A tyrosine, the only one in the site, lies on a strand of the target, a DUF3081 domain-containing protein. The site's strands and loops mix hydrophobic side chains with histidines and acids, and the binder facing them is a nanobody. Nothing here has been made or tested: structures and outcomes alike are computed.

Target: MKHTLLRIANELNELILHSDARIECQFARHNDETFTVYLLHFDDRYELCISHLSISTNYSDEEAQEIYEQMKRVIAGEELINE

Starting nanobody: QVQLVESGGGLVQAGDSLRLSCAASGRGFNNYLFAWFRQAPGKEREFVAAIIVEDDVTYYADSVRGRFTISKDNAKNTVNLRMNSLKSEDTAIYYCAARRVKLDEGDDPSAPRNYWGQGTQVTVSS

The two are predicted to dock like this:
Amino acid sequence: MKHTLLRIANELNELILHSDARIECQFARHNDETFTVYLLHFDDRYELCISHLSISTNYSDEEAQEIYEQMKRVIAGEELINE
Amino acid sequence: QVQLVESGGGLVQAGDSLRLSCAASGRGFNNYLFAWFRQAPGKEREFVAAIIVEDDVTYYADSVRGRFTISKDNAKNTVNLRMNSLKSEDTAIYYCAARRVKLDEGDDPSAPRNYWGQGTQVTVSS
């Protein structure tokens, strides 16, 4: 999962560079040695103007892939988070 | 469910620092994103800063980046906003808000996800 998460993080950063969406990607190491990639999306359509998605190293490959596909749609402006 | 009470507002001079606190009562403090908003007279409410409590992931509006710091205190179940280099345009009512972003066992998934405090006044005189 760590190699997959690194690839996902690198691909997200590349997609963000070409998007008009207000997106931030953050990578965090946790005390239990898990790692998480966060996608933060700032958009006034959210009640608190910001929402997020995350993928952690303790997720299954299926969960990670599903969330990653959602992250791509959000970066592309195709959907909001929590829809 | 969480209840939010802001404190720490007051009258200060331009260039001063001030620290706001948002006390959260209820369960699941770590399962929330917290945000500060502000509303100046005659203006729309605007986003200031946010924190995802579990992992200290933060985000700031451009107008406050580098001057304001959002942080958490897990021992007190509080979210804080440290405001440095205050300007007259920072004068506003500041609101704490929270959104549940994670469910634990025993949580009611149909409960409201968004909660707001009542606000605290910050006034910056020149």

Numbering is sequential along each chain, rather than following an antibody scheme. Each candidate alters the binder and is compared with the incumbent, the best design so far.

## Candidate 1

Q: Is the D55Q, Y59V, R113Y variant predicted to bind the target more strongly?

A: No, it appears to bind more weakly. In the binder's CDR2, Gln55 lacks the hydrogen bond Asp55 makes to target Tyr38. Binder Tyr59 lies across target Glu24, Leu40, Phe42 and Ile50, whereas valine keeps only Phe42. The new CDR3 Tyr113 touches target Glu83, apparently too little compensation. The starting design stays.

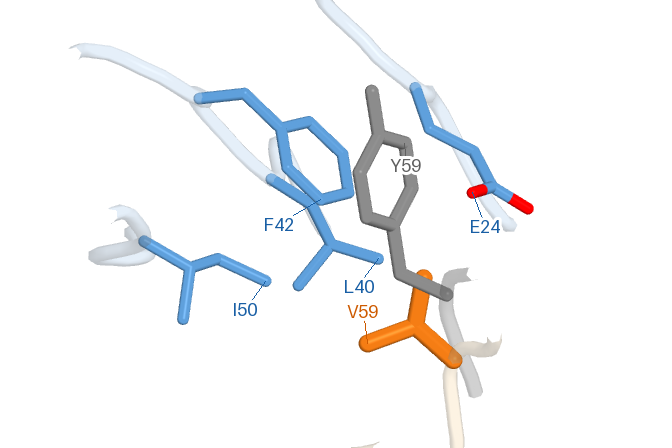
Y59V near target Glu24, Leu40, Phe42 and Ile50, with the old side chain gray, the new orange and the target blue. Here and below, any dashes link polar atoms that lie close in one sampled model; the description keeps to bonds found in a majority of the models.

## Candidate 2

Q: Would D55Y, Y59G and N114Y be a step backward for this binder?

A: No, a predicted step forward, and all three carry over. Binder Tyr55 rests against target Tyr38. In CDR3, Tyr114 trades asparagine's hydrogen bond to target Glu47 for one to Glu83, while packing against Glu47 and Leu48. Gly59 gives up most of tyrosine's contacts but may make room: framework Phe47 now reaches target Ile50, and framework Arg65 forms a salt bridge with target Glu24.

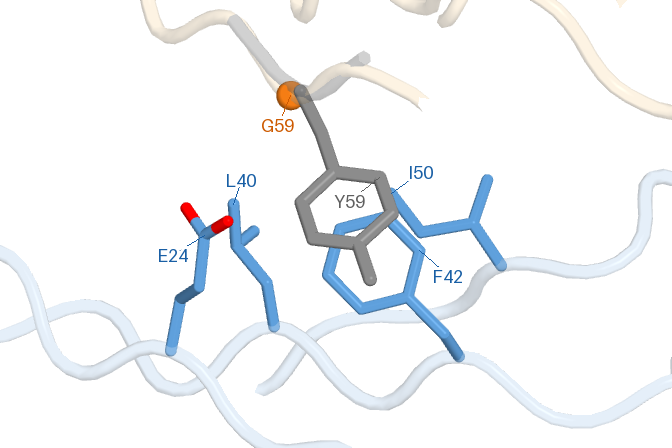
Y59G near target Glu24, Leu40, Phe42 and Ile50.

## Candidate 3

Q: Can the I52L, V101M, Y114L variant out-bind the incumbent?

A: No, it ties in the prediction and is not adopted. Binder Leu52 in CDR2 keeps isoleucine's contact with target His52, while CDR3 Met101 loosens valine's. Leu114 retains target Leu48 but loses Glu47 and Glu83, suggesting that hydrophobic packing supplies much of this position's value.

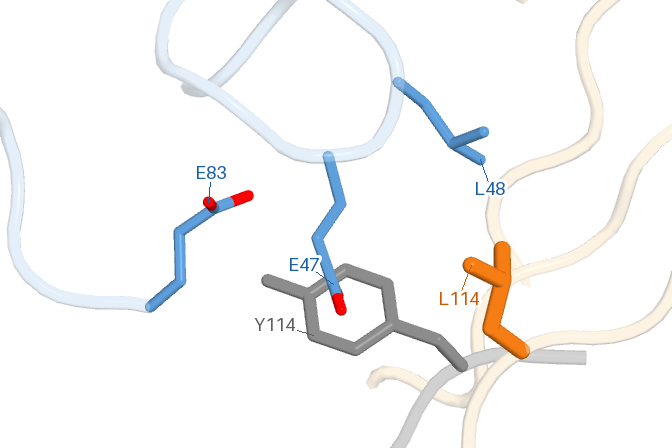
Y114L near target Glu47, Leu48 and Glu83.

## Candidate 4

Q: What is the verdict on L33V, Y55L and R99T: help, hindrance or neither?

A: A large predicted hindrance, with no reliable placement of the binder. In the incumbent, CDR1 Leu33 touches target Ile50, Tyr55 touches target Tyr38, and CDR3 Arg99 forms a salt bridge with target Glu83. Smaller side chains may weaken all these anchors, but the cause cannot be pinned down.

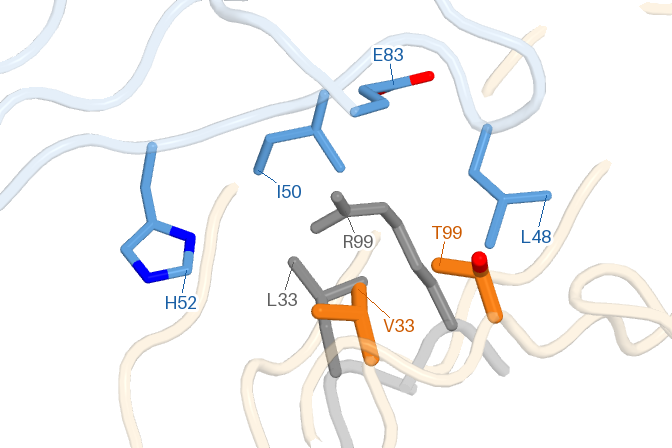
R99T and L33V near target Leu48, Ile50, His52 and Glu83.

## Candidate 5

Q: Is the L33Q, Y114K variant predicted to bind more strongly?

A: No, it appears far weaker. Binder Gln33 swaps packing against target Ile50 for a hydrogen bond to its backbone and contact with Leu48. Lys114 keeps only target Leu48, pairing with neither nearby glutamate. Binder Ala97 and Trp116 lose Leu48, so polar groups may be unsettling this hydrophobic patch.

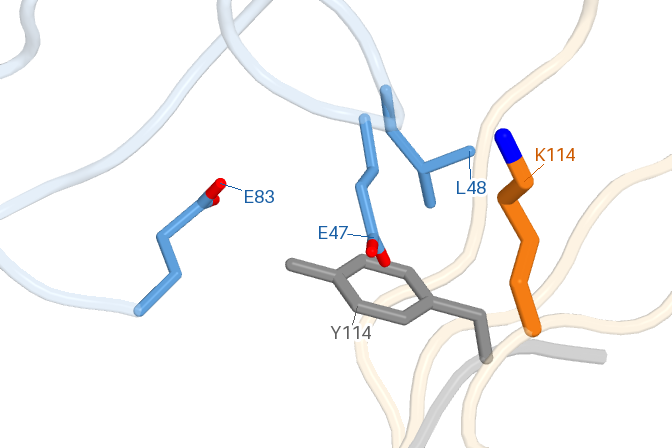
Y114K near target Glu47, Leu48 and Glu83.

## Candidate 6

Q: Would D56S and V57I set the binder back?

A: No, they advance it in the model, and both are kept. In CDR2, binder Ile57 meets target Tyr38 and Leu40 as valine does, perhaps filling the space better with its extra carbon. Position 56 has no lasting target contact before or after, and binder Tyr55 leaves Tyr38, so the contacts explain little.

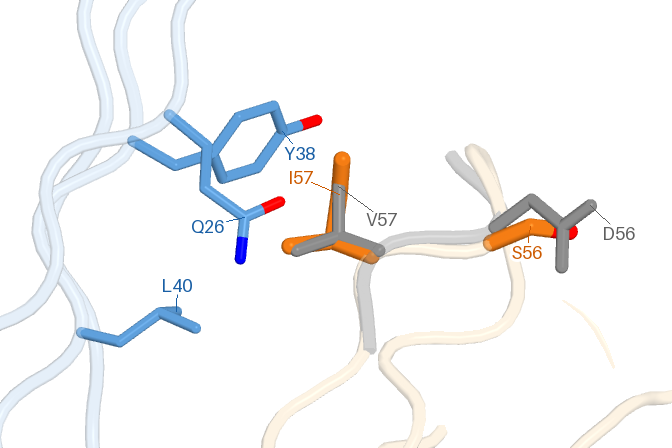
V57I and D56S near target Gln26, Tyr38 and Leu40.

## Candidate 7

Q: Can the L33M, I52A, A98D variant outdo the incumbent?

A: No, it is predicted to fall far short. Binder Met33 keeps target Ile50 and adds His52, but Ala52 only grazes that histidine. CDR3 Asp98, like the alanine before it, skims target Leu48, which binder Ala97 loses. Lost bulk and a charge beside a hydrophobic patch are both plausible costs.

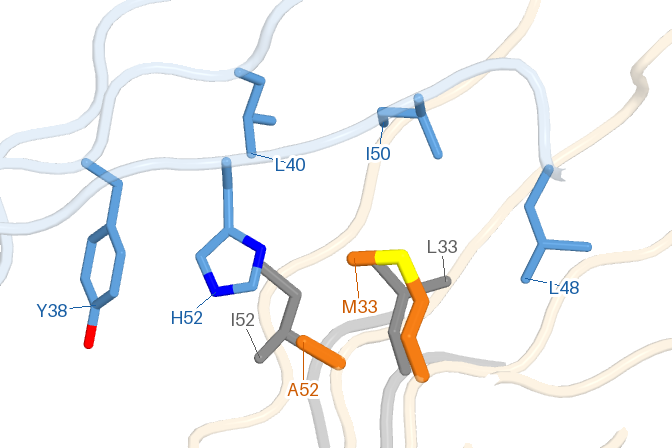
L33M and I52A near target Tyr38, Leu40, Leu48, Ile50 and His52.

## Candidate 8

Q: Do I57M and Y114E help binding, hinder it or neither?

A: They hinder it greatly in the model. Binder Met57 preserves contact with target Tyr38 and Leu40 and adds Gln26. Glu114 loses target Leu48 and Glu83 and brings its negative charge close to target Glu47. That repulsion is the likelier culprit, though neither substitution is tried alone.

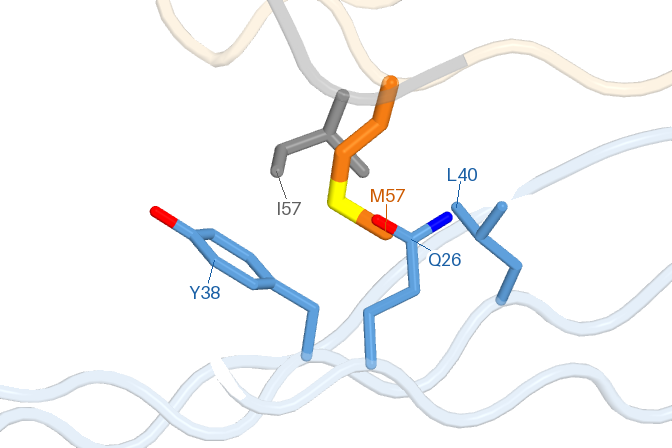
I57M near target Gln26, Tyr38 and Leu40.

## Candidate 9

Q: Is the Y55F, R113K variant expected to bind more tightly?

A: No, it appears comparable, and the incumbent stays. Binder Phe55 lies against target His30 just as tyrosine does, and Lys113 preserves arginine's hydrogen bond to the backbone of target Glu83. In this arrangement, the tyrosine hydroxyl seems dispensable.

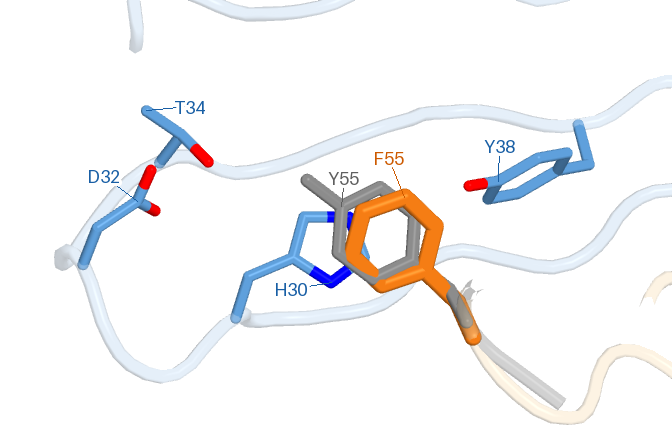
Y55F near target His30, Asp32, Thr34 and Tyr38.

## Candidate 10

Q: Would A50K, I52M and Y114K be a step backward?

A: Yes, predicted binding worsens sharply, and no dependable complex emerges. The substitutions disturb binder Ala50 (CDR2) against target Ile50, binder Ile52 against target His52, and binder Tyr114 against target Glu47, Leu48 and Glu83. A long, charged lysine may fit poorly in alanine's hydrophobic spot, but that remains inference.

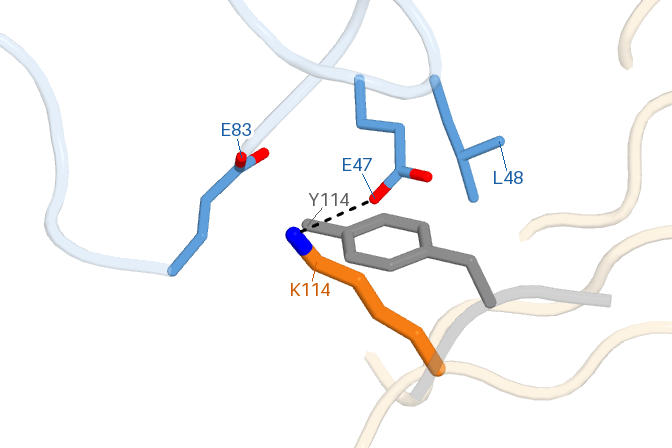
Y114K near target Glu47, Leu48 and Glu83.

## Candidate 11

Q: Can the A50I, Y55K variant beat the incumbent?

A: No, it trails badly in the prediction. Binder Lys55 keeps target His30, adds Tyr38 and gains a salt bridge to Asp32. The binder's new Ile50 still touches the target's Ile50, but binder Leu33, Phe47 and Ile57 lose target Ile50, Cys49 and Leu40, respectively. The added bulk may pry the surfaces apart.

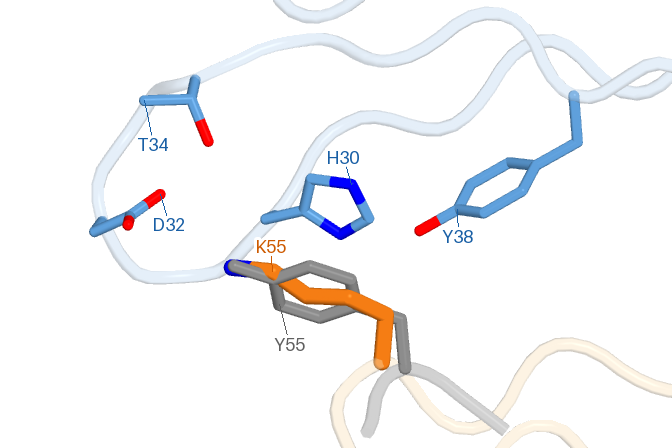
Y55K near target His30, Asp32, Thr34 and Tyr38.

## Candidate 12

Q: Are A50S and I57T a help, a hindrance or neither?

A: A major hindrance, as modelled. Binder Ser50 still touches target Ile50, while Thr57 keeps target Leu40 and loses Tyr38, which binder Tyr55 picks up. Both substitutions put hydroxyls against hydrophobic side chains, where shedding water probably goes unrewarded.

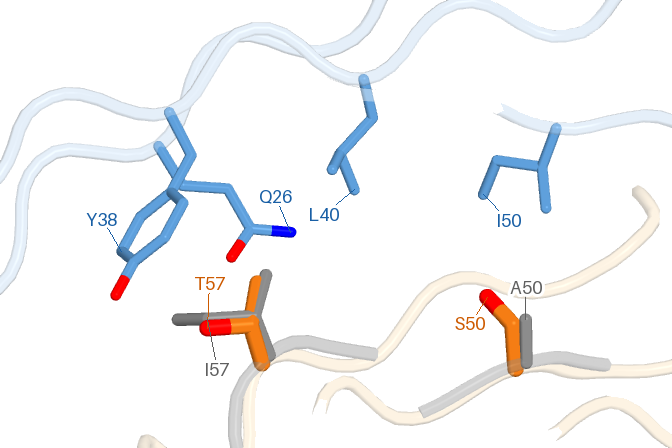
I57T and A50S near target Gln26, Tyr38, Leu40 and Ile50.

## Candidate 13

Q: Is the L33K, Y55F, Y114A variant predicted to bind more strongly?

A: No, it looks weaker. Binder Lys33 trades packing against target Ile50 for a bond to its backbone, contact with Leu48 and a salt bridge to Glu83. Phe55 shifts from target His30 to Tyr38, and Ala114 merely brushes target Glu47, abandoning Leu48 and Glu83. New polar links apparently cannot replace the lost packing.

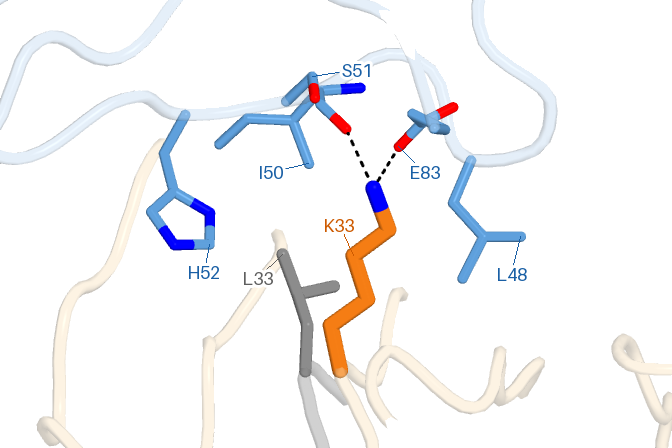
L33K near target Leu48, Ile50, Ser51, His52 and Glu83.

## Candidate 14

Q: Would V53A, D107E and A111L cost the binder ground?

A: No, predicted binding improves greatly, and all three are kept. Neither position 53 in CDR2 nor 107 and 111 in CDR3 holds a lasting target contact, before or after. Yet binder Ile52 gains target Tyr38, and binder Tyr55 gains target Asp32 and Thr36. The loops may settle differently, though no single substitution can be credited.

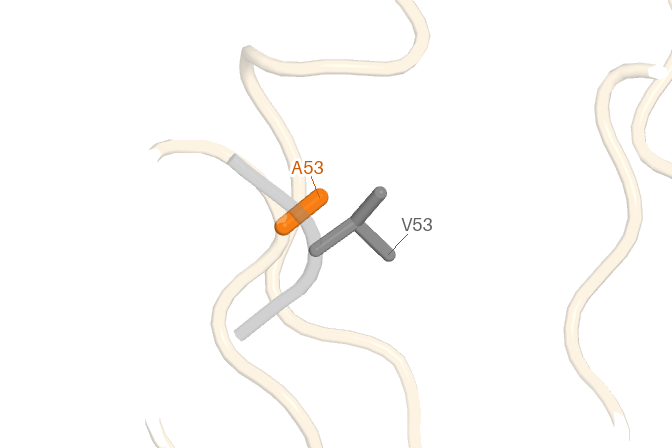
V53A, with no target residue close enough to be drawn.

## Candidate 15

Q: Can the Y55D, I57V, G59Y variant out-bind the incumbent?

A: No, these reversions fall far short in the model. Binder Asp55 hydrogen-bonds to target Tyr38 but loses tyrosine's reach to Asp32, Thr34 and Thr36. Val57 keeps isoleucine's partners. Tyr59 covers target Phe42 and Ile50, while binder Phe47 loses Ile50 and the salt bridge from binder Arg65 disappears, possibly through crowding.

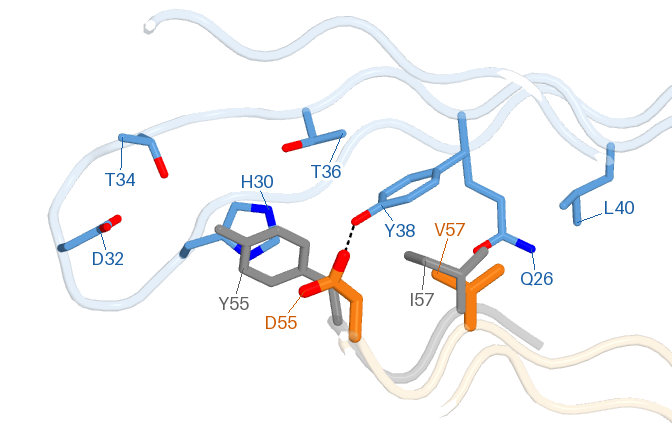
Y55D and I57V near target Gln26, His30, Asp32, Thr34, Thr36, Tyr38 and Leu40.

## Candidate 16

Q: What is the verdict on I57Y, R99G and Y114H?

A: A severe hindrance to predicted binding. Binder Tyr57 leaves target Leu40 for Ala28, His30 and Thr36, perhaps displacing binder Tyr55, which loses target Asp32 and Thr36. Gly99 forfeits arginine's salt bridge to target Glu83, and His114 keeps target Glu47 and Leu48 but also lets go of Glu83.

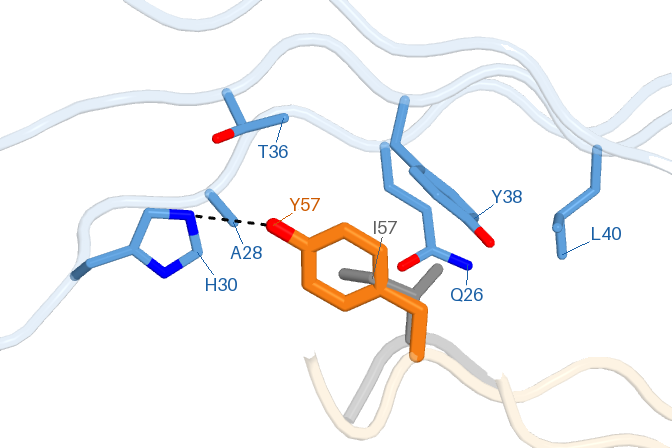
I57Y near target Gln26, Ala28, His30, Thr36, Tyr38 and Leu40.

## Candidate 17

Q: Is the Y55D, G59Y, Y114N variant expected to bind more strongly?

A: No, it appears much weaker. Binder Asp55 again covers less of the target, and Asn114 hydrogen-bonds to target Glu47 but gives up Leu48 and Glu83. Tyr59 regains its original contacts while binder Phe47 and Ala50 lose target Ile50. Undoing candidate 2's substitutions supports their value as a set.

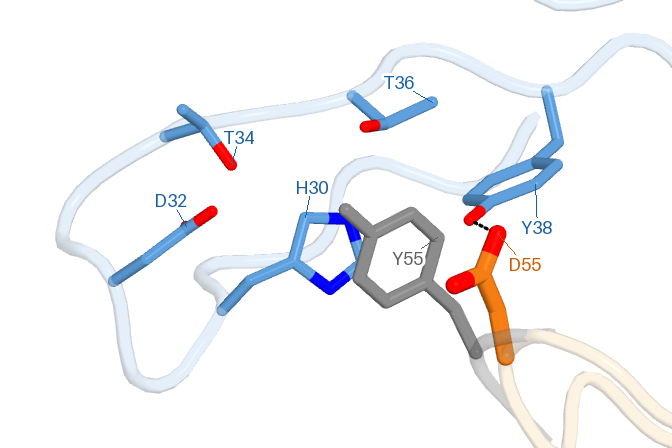
Y55D near target His30, Asp32, Thr34, Thr36 and Tyr38.

## Candidate 18

Q: Would I52M and I57S be a step backward?

A: Yes, a long one in the prediction. Binder Met52 keeps target His52 but loses Tyr38. Ser57 gains a hydrogen bond to target Gln26 but loses Leu40, and binder Tyr55 slips off target Asp32 and Thr36. The paired isoleucines may brace CDR2 against the strands.

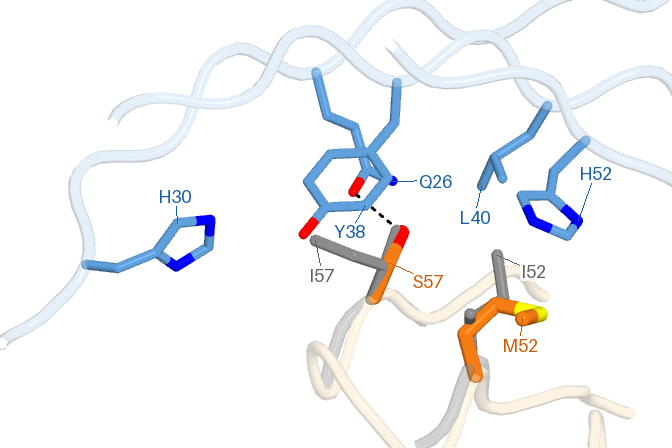
I57S and I52M near target Gln26, His30, Tyr38, Leu40 and His52.

## What the target wants

The best design is candidate 14, with a confidently modelled interface and far stronger predicted binding than the start. It carries V53A, D55Y, D56S, V57I, Y59G, D107E, A111L and N114Y.

Final nanobody: QVQLVESGGGLVQAGDSLRLSCAASGRGFNNYLFAWFRQAPGKEREFVAAIIAEYSITGYADSVRGRFTISKDNAKNTVNLRMNSLKSEDTAIYYCAARRVKLDEGEDPSLPRYYWGQGTQVTVSS

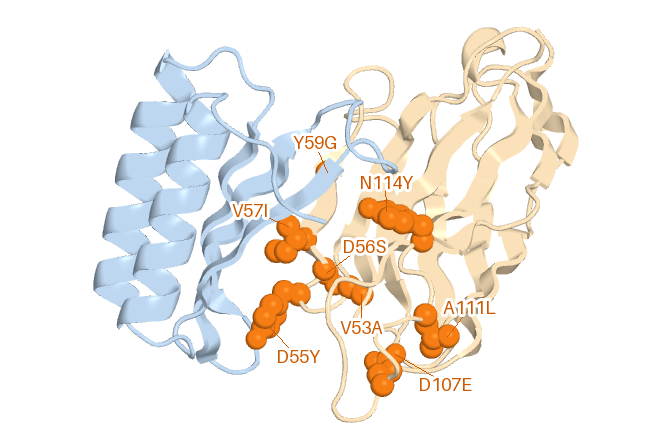
The final complex, with the target pale blue, the binder pale orange and the changed side chains as orange spheres.

The predictions favor hydrophobic cover for target Leu48, Cys49 and Ile50, supplied by binder Leu33, Phe37, Phe47, Ala50, Ala97 and Trp116. Along the strands, they favor branched hydrophobic residues at binder positions 52 and 57 around target Tyr38, an aromatic ring at 55 reaching toward target His30 and Asp32, and glycine at 59. Binder position 114 suits tyrosine, or possibly leucine, against target Leu48. Binder Arg65 and Arg99 complement target Glu24 and Glu83. The trio of Ala53, Glu107 and Leu111 in the binder is also favored, despite lacking steady target contact.

Because substitutions come in groups, the cautions for single positions are inferences. The predictions disfavor polar residues at binder positions 33 and 57, added bulk or polarity at 50, and charge at 114, especially an acid beside target Glu47. Above all, they discourage giving up hydrophobic packing to gain a hydrogen bond or salt bridge.